Scientist: The target is the glycine cleavage system H protein from Aspergillus: MSALASSFRPVASRFLAQKLPLSAVRRATPVSFPRGSVRSFSQSPFWQLKKYTESHEWIELADNGKTAKIGITAYAAHSLGDVVYVELPSEGLEVSANEPVGAVESVKSASDVLSPVAGTVVRGNAILEDKAKFINESPEAEAWIAEIEVADAAELDSLLDEAAYKAHIEAEDH

The starting design is a 64-residue minibinder: QSLIRIIKAYIRRLRRRLRRIEASGSGSAGEYREYIELERERFDAIRLLEYLQRRRRLRRRRRQ

The two are predicted to dock like this:
């Protein structure tokens, strides 16, 4: 009778198990980032510019404060296994937070790569078209998937820092 | 013109159709059946792609 089983999409995704969300469990919210000595200027570690999502994406704002690179975490890359295909975004694609900006596929499973923040795609990482295995080898450095022009850099403040992300994945393992 | 390039283009088309169904979400039985078939086709294409890429790598290693 009810044609609106409403959960059509989520049910279909669970049935196939081939297209899994990268994240499923959230337990504790990590503490805020400690305020150690502040390094002015470009000597800040790039780690302080990198943010994470509960769905296992990372985003790193460039020094220009306007563009950012997005990829999947090492945890997600390990969970996927050997990657064989990366779908890169088209230049000019406008995305909102949590909209797909790309995808990663292995013979084991597949996951959409969701943009952590709103923006407009500048480019995809063309190296991944021929070398999808870079996702497994350098997921958080050379194997960035998309570069976007960020709509509002303040959105990054609400994302997880590295400590919070590590707490998140430890909670998932237990 | 390699078969690898053709399969990659096919996978991208399958994924685009899948996303369109996910976004519309009408919930009809026909749409659900189509979604399942497309997911199976995508998975098979990925396995074929892995095989072709591995075979290509082995052929390149035969140069000594």
């Amino acid at each position: 009778m009810s044609a609106l089983a409403s959960s059509f999409r989520p049910v279909a995704s669970r049935f196939l198990a081939q297209k899994l969300p990268l994240s499923a469990v959230r337990r504790a919210t990590p503490v805020s980032f400690p305020r150690g000595s502040v390094r002015s200027f470009s000597q800040s570690p790039f780690w302080q510019l990198k943010k994470y999502t509960e769905s296992h994406e990372w985003i790193e704002l460039a020094d220009n404060g306007k563009t950012a690179k997005i990829g999947i975490t090492a945890y997600a890359a390990h969970s996927l296994g050997d990657v064989v295909y990366v779908e890169l975004p088209s230049e000019g694609l406008e995305v909102s937070a949590n909209e797909p900006v790309g995808a990663v596929e292995s013979v084991k499973s597949a996951s959409d790569v969701l943009s952590p923040v709103a923006g407009t795609v500048v480019r995809g990482n063309a190296i991944l078209e021929d070398k999808a295995k870079f996702i497994n080898e350098s997921p958080e450095a050379e194997a960035w998937i998309a570069e976007i022009e960020v709509a509002d850099a303040a959105e990054l403040d609400s994302l997880l820092d590295e400590a919070a992300y590590k707490a998140h994945i430890e909670a998932e393992d237990h | 013109q390699s078969l690898i390039r053709i399969i990659k283009a096919y996978i991208r088309r399958l994924r685009r159709r899948l996303r369109r169904i996910e976004a519309s979400g009408s919930g009809s039985a026909g749409e659900y059946r189509e979604y399942i078939e497309l997911e199976r086709e995508r998975f098979d294409a990925i396995r074929l792609l892995e095989y072709l890429q591995r075979r290509r790598r082995l052929r390149r290693r035969r140069r000594q």

How does it sit?

Colleague: Every structure and binding effect here is a computational prediction, not a measurement. The binder lays two helices against target strands and loops. On helix 1, Arg15 and Arg19 form salt bridges with target Glu87 and Asp112, while Lys8 and Ile11 rest on target Tyr85. On helix 2, Arg42 pairs with target Glu105, and Ile46, Leu49 and Glu50 cover a hydrophobic patch of target Val84, Tyr85 and Val107.

Scientist: Taking that as the parent sequence, how would the binder swap A23E change the interaction?

Colleague: It is predicted to weaken it greatly. Ala23, on helix 1, has no stable target contact, yet with glutamate there the binder cannot be placed reliably. The contacts don't explain why.

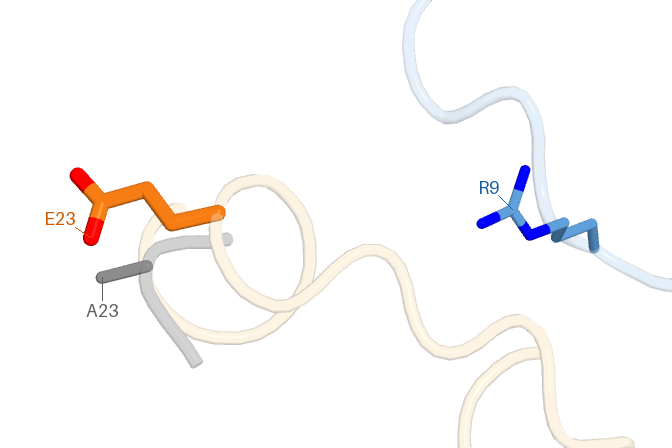
A23E near target Arg9, with the old side chain gray, the new one orange and target residues blue. Dashes in these pictures mark polar contacts in a single prediction; the text counts only contacts that most of the models share.

Scientist: Is R42S a gain or a loss for binding?

Colleague: A large predicted loss. Arg42, on helix 2, lies against target Glu105 and forms a salt bridge with it. Serine has neither the reach nor the charge, which may be why this mutant finds no dependable pose.

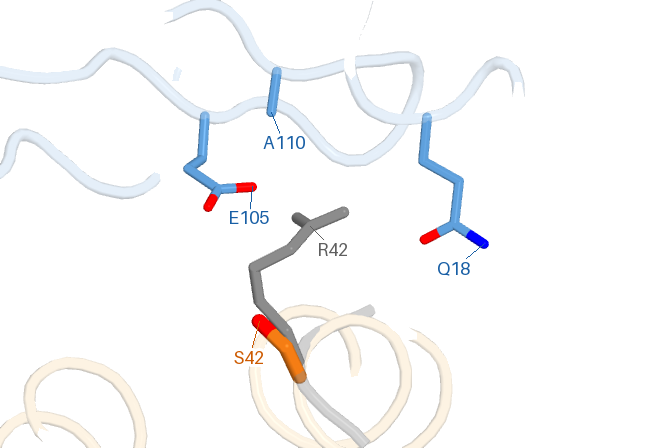
R42S overlaid on the parent pose, with target Gln18, Glu105 and Ala110.

Scientist: Does R12T+R15H+E22F+R42W show enhanced affinity over the parent sequence?

Colleague: No, predicted affinity is sharply diminished, and the placement is uncertain. Binder Arg12 had a hydrogen bond to target Leu88's backbone, and Arg15 bridged target Glu87, Glu105 and Asp112. Binder Glu22 paired with target Lys19, and Arg42 with target Glu105. Removing so much charge pairing probably hurts, but no swap can be singled out.

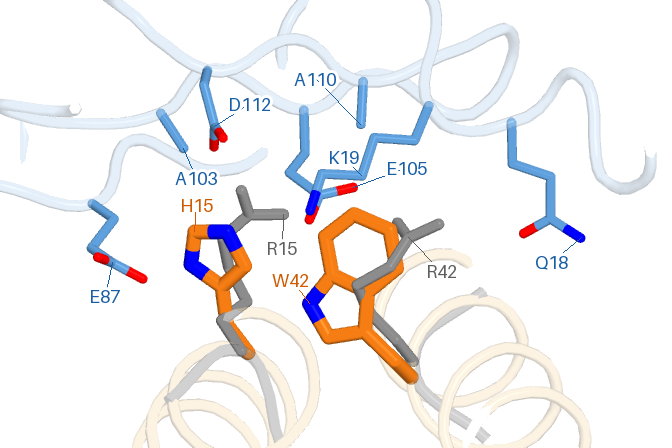
R15H and R42W overlaid on the parent pose, with target Glu87, Glu105 and Asp112.

Scientist: What would A23F+E31D+I46V+E50K do to the interaction?

Colleague: It is expected to weaken it. Binder positions 23 and 31 still make no lasting contact. On helix 2, the smaller Val46 keeps target Val84 and Glu105 but loses Tyr85 and Val107, and Lys50 also lets go of target Val107. The pose shifts, and thinner coverage of the hydrophobic patch may be the cost.

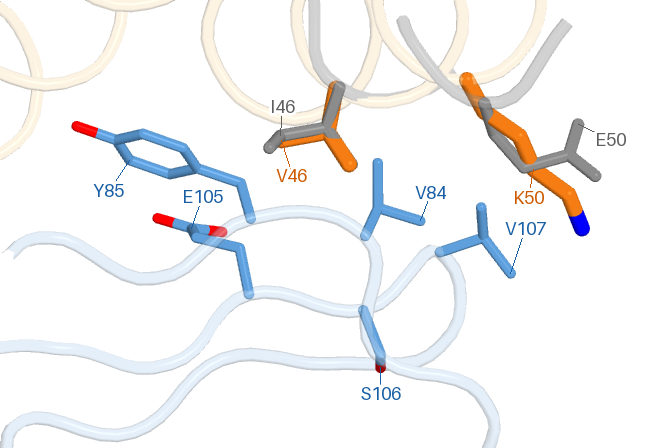
I46V and E50K with target Val84, Tyr85, Glu105 and Val107.

Scientist: Is E39D a gain or a loss?

Colleague: A predicted gain, so this mutant becomes the parent sequence. Glu39, on helix 2, only grazed target Leu16, Gln18 and Lys19, and the shorter aspartate has no regular partner. Binder Ile46 also loses its contact with target Val84. Neither change accounts for the improvement.

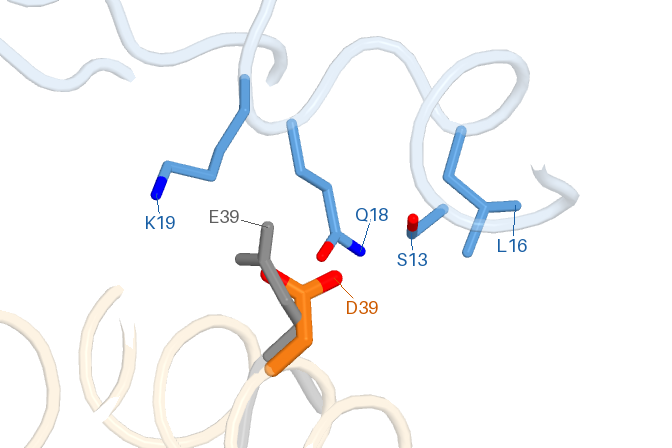
E39D with target Leu16, Gln18 and Lys19.

Scientist: Does Q53N enhance affinity?

Colleague: No, computed affinity is diminished. Gln53, on helix 2, hydrogen-bonds to the backbone of target Val84. Asparagine only brushes that residue, and the binder shifts. It offers the same amide on a chain one carbon shorter, so reach appears to matter.

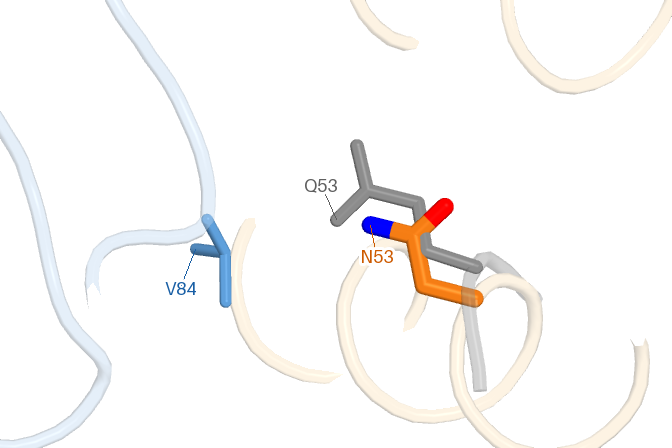
Q53N with target Val84.

Scientist: How would R12Y+R15I+Y32I+I36E change the interaction?

Colleague: It would weaken it severely, by prediction, leaving no trustworthy pose. Binder Tyr32 and Ile36 have no stable contacts in the parent sequence, whereas Arg12 touches target Glu87 and Leu88, and Arg15 bridges the target's acidic cluster. Putting hydrophobic isoleucine among those carboxylates is a plausible cause, though it isn't isolated.

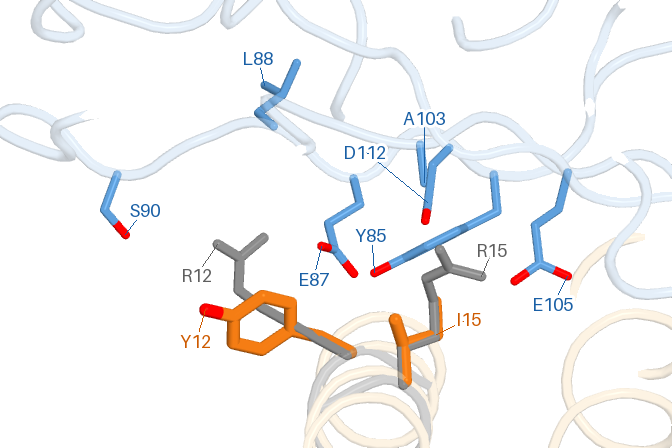
R15I and R12Y overlaid on the parent pose, with target Glu87, Leu88, Glu105 and Asp112.

Scientist: Is E31D alone a gain or a loss?

Colleague: Seemingly neither; the prediction is a wash. The pose moves, but neither acid at this helix 2 position engages the target consistently.

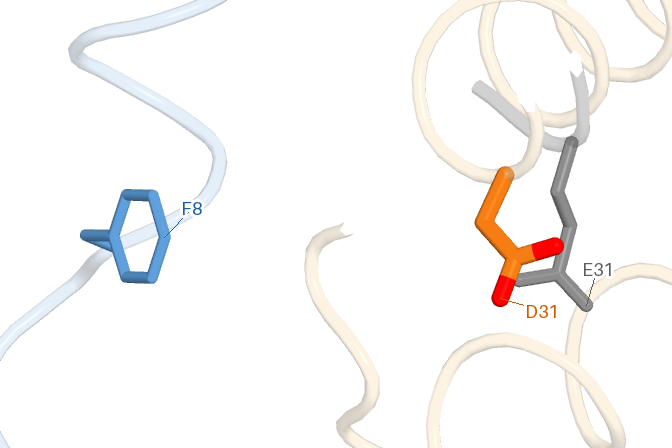
E31D with target Phe8.

Scientist: Does I21L+G27V+E31D+D39E improve affinity over the parent sequence?

Colleague: No, modelled affinity falls. None of these binder positions, in either helix or the connecting loop, holds the target before or after. Binder Arg15 gains contact with target Ala103 and Glu105, and Arg19 with target Pro100, so added contacts need not mean improvement. Undoing Asp39 may contribute, as may stiffening the loop by replacing its glycine.

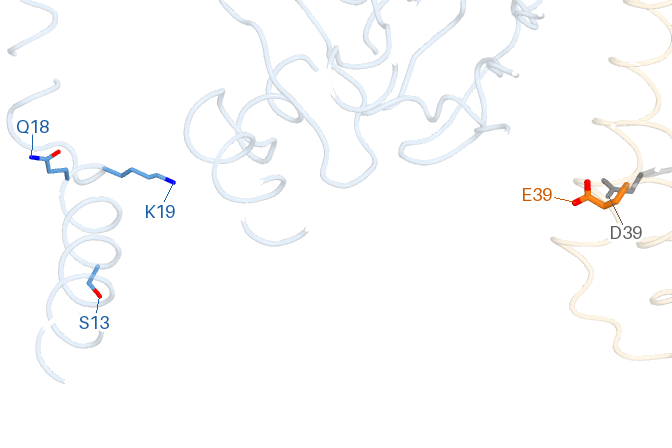
D39E with target Ser13, Gln18 and Lys19.

Scientist: How would R12L affect the interaction?

Colleague: It is predicted to weaken it greatly. Arg12, on helix 1, lies along target Glu87 and hydrogen-bonds to target Leu88's backbone. With leucine, no convincing pose emerges. A shorter, wholly nonpolar side chain may be a poor neighbour for that acid.

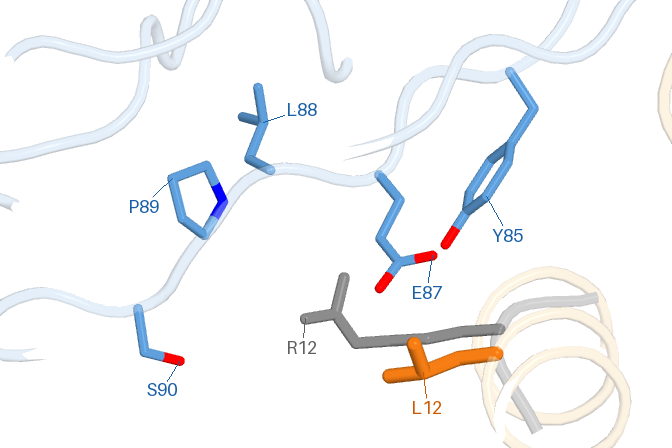
R12L with target Tyr85, Glu87 and Leu88.

Scientist: Would you call E22K+E31Y+Y35D+R42Q a gain or a loss?

Colleague: A large computed loss, with no reliable placement. Binder Glu31 had no regular partner, and Tyr35 only skimmed target Phe8. However, E22K reverses the charge facing target Lys19, and R42Q removes the charge paired with target Glu105. The latter echoes R42S, though the other swaps may share the blame.

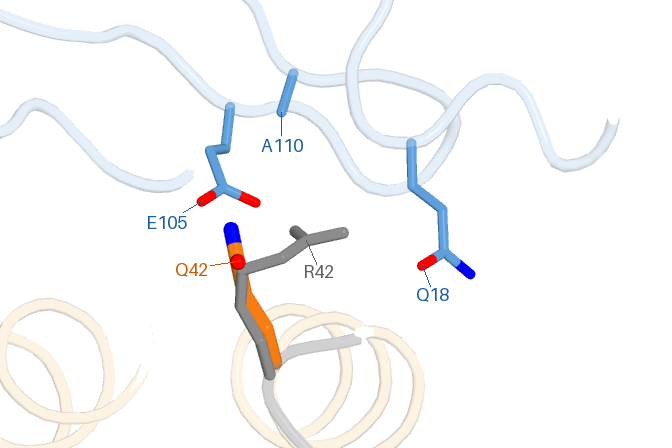
R42Q overlaid on the parent pose, with target Gln18, Glu105 and Ala110.

Scientist: Does I36Y show enhanced affinity?

Colleague: No, predicted affinity is comparable. The binder shifts, but neither isoleucine nor tyrosine at this helix 2 position settles against the target, so the ring seems to add nothing.

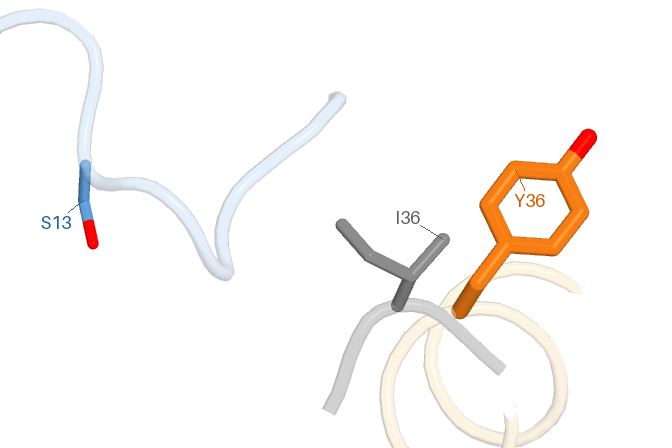
I36Y with target Ser13.

Scientist: How would R56E change the interaction?

Colleague: It likely wouldn't, according to the prediction. Position 56, on helix 2, has no lasting target contact with either charge. The pose adjusts and binder Arg15 comes against target Tyr85, but the swap isn't kept.

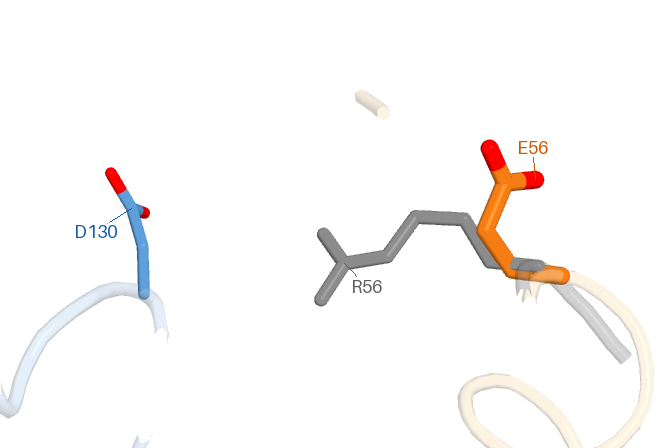
R56E with target Asp130.

Scientist: Is E50D a gain or a loss?

Colleague: A modelled gain, and it joins E39D in the parent sequence. Asp50, on helix 2, touches target Val84 and Val107 as glutamate did. The pose shifts, and binder Arg54 gains a salt bridge with target Asp82. Perhaps the shorter side chain lets the helix seat more favorably.

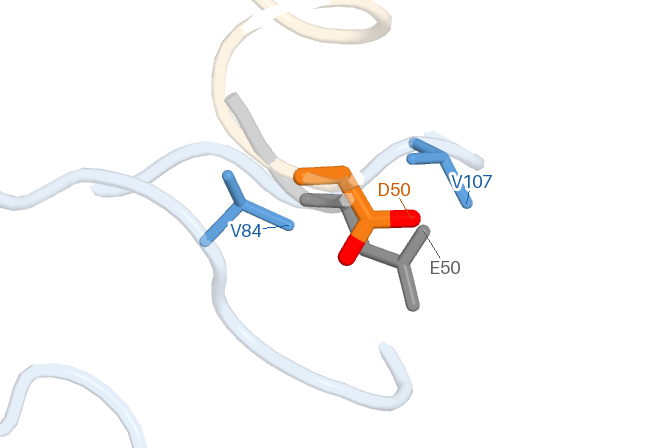
E50D with target Val84 and Val107.

Scientist: Does K8Q+R12Y+R16Q+L58A enhance affinity over that parent sequence?

Colleague: Yes, predicted affinity is enhanced, and all four swaps carry forward. On helix 1, Gln8 preserves lysine's contact with target Tyr85 and its hydrogen bond to target Glu129's backbone. Binder Tyr12 loses the bond to target Leu88 but still lies against Glu87. Binder Gln16 adds a hydrogen bond to that same acid, where Arg16 had no stable contact, and position 58 stays unengaged.

No single swap can take the credit. Still, tyrosine, large and polar-tipped like arginine, is tolerated here, which suggests that the earlier mutant containing R12Y suffered from its other swaps.

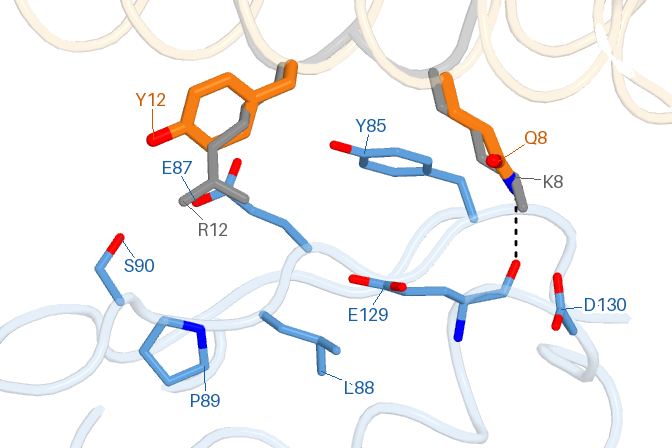
R12Y and K8Q with target Tyr85, Glu87, Leu88 and Glu129.

Scientist: What would R61A do to the interaction?

Colleague: It is expected to leave it about the same. Neither side chain holds the target from this spot near the end of helix 2. A shift brings binder Arg57 against target Lys133, without evident benefit.

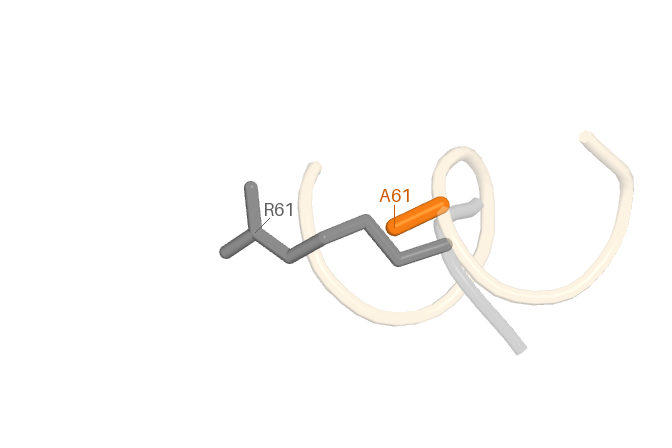
R61A, with no target residue close enough to draw.

Scientist: Is L18M a gain or a loss?

Colleague: Neither, as computed. One hydrophobic residue replaces another on helix 1, and neither has a steady partner on the target. The parent sequence stands.

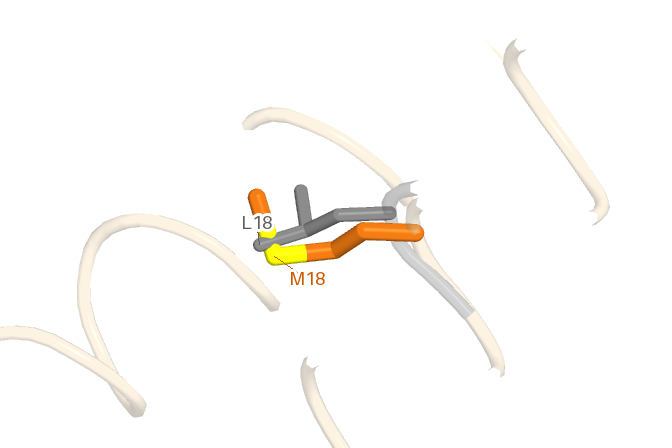
L18M, with no target residue near enough to show.

Scientist: Does E22V show enhanced affinity?

Colleague: No, modelled affinity is comparable. Glu22, on helix 1, paired with target Lys19 in earlier designs, but that bridge is already absent from the parent sequence. Valine adds no contact and isn't adopted.

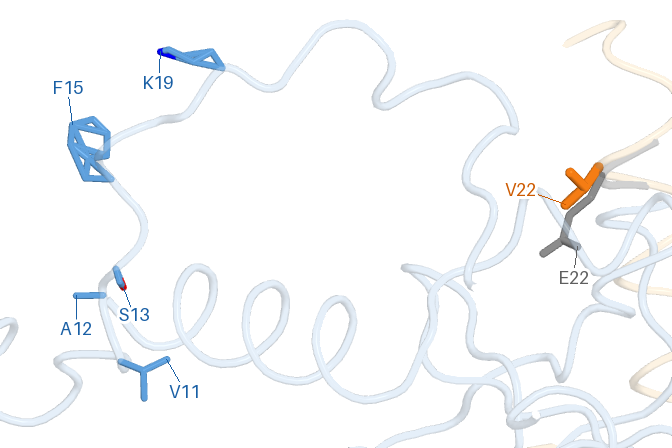
E22V with target Val11, Phe15 and Lys19.

Scientist: Which design comes out best overall?

Colleague: The one carrying K8Q+R12Y+R16Q+E39D+E50D+L58A, which is predicted to bind far better than the start, with a confidently modelled interface: QSLIRIIQAYIYRLRQRLRRIEASGSGSAGEYREYIELDRERFDAIRLLDYLQRRRRARRRRRQ

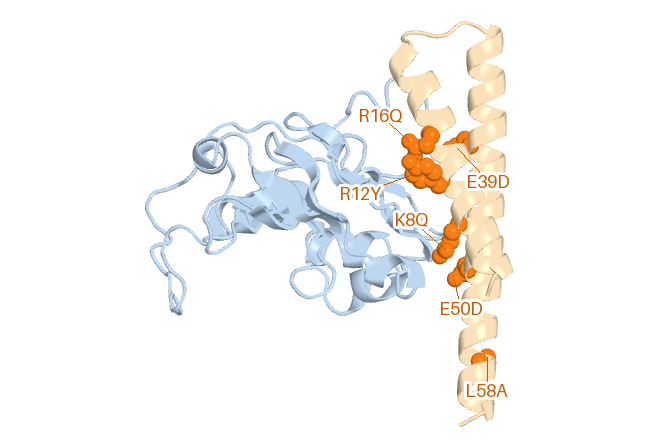
The final complex, with the target pale blue, the binder pale orange and side chains that differ from the start as orange spheres.

Scientist: What does this target want from a binder?

Colleague: The predictions favor long, positive side chains against target Glu87, Glu105 and Asp112, supplied by binder Arg15, Arg19 and Arg42, with the most direct evidence for Arg42. They also favor covering target Val84, Tyr85 and Val107 with the binder's hydrophobic Ile11, Ile46 and Leu49, alongside a short Asp50.

Around that core, binder Gln8 and Gln53 reach the target's backbone, Gln16 hydrogen-bonds to target Glu87, and binder position 12 appears to suit a large, polar-tipped residue. Aspartate is preferred to glutamate at binder position 39, for reasons the contacts leave unclear.

Most single swaps at unengaged positions change little. The predictions argue against removing the binder's charge at 42 or, less certainly, 15, shortening Gln53, or placing leucine at 12 or glutamate at 23.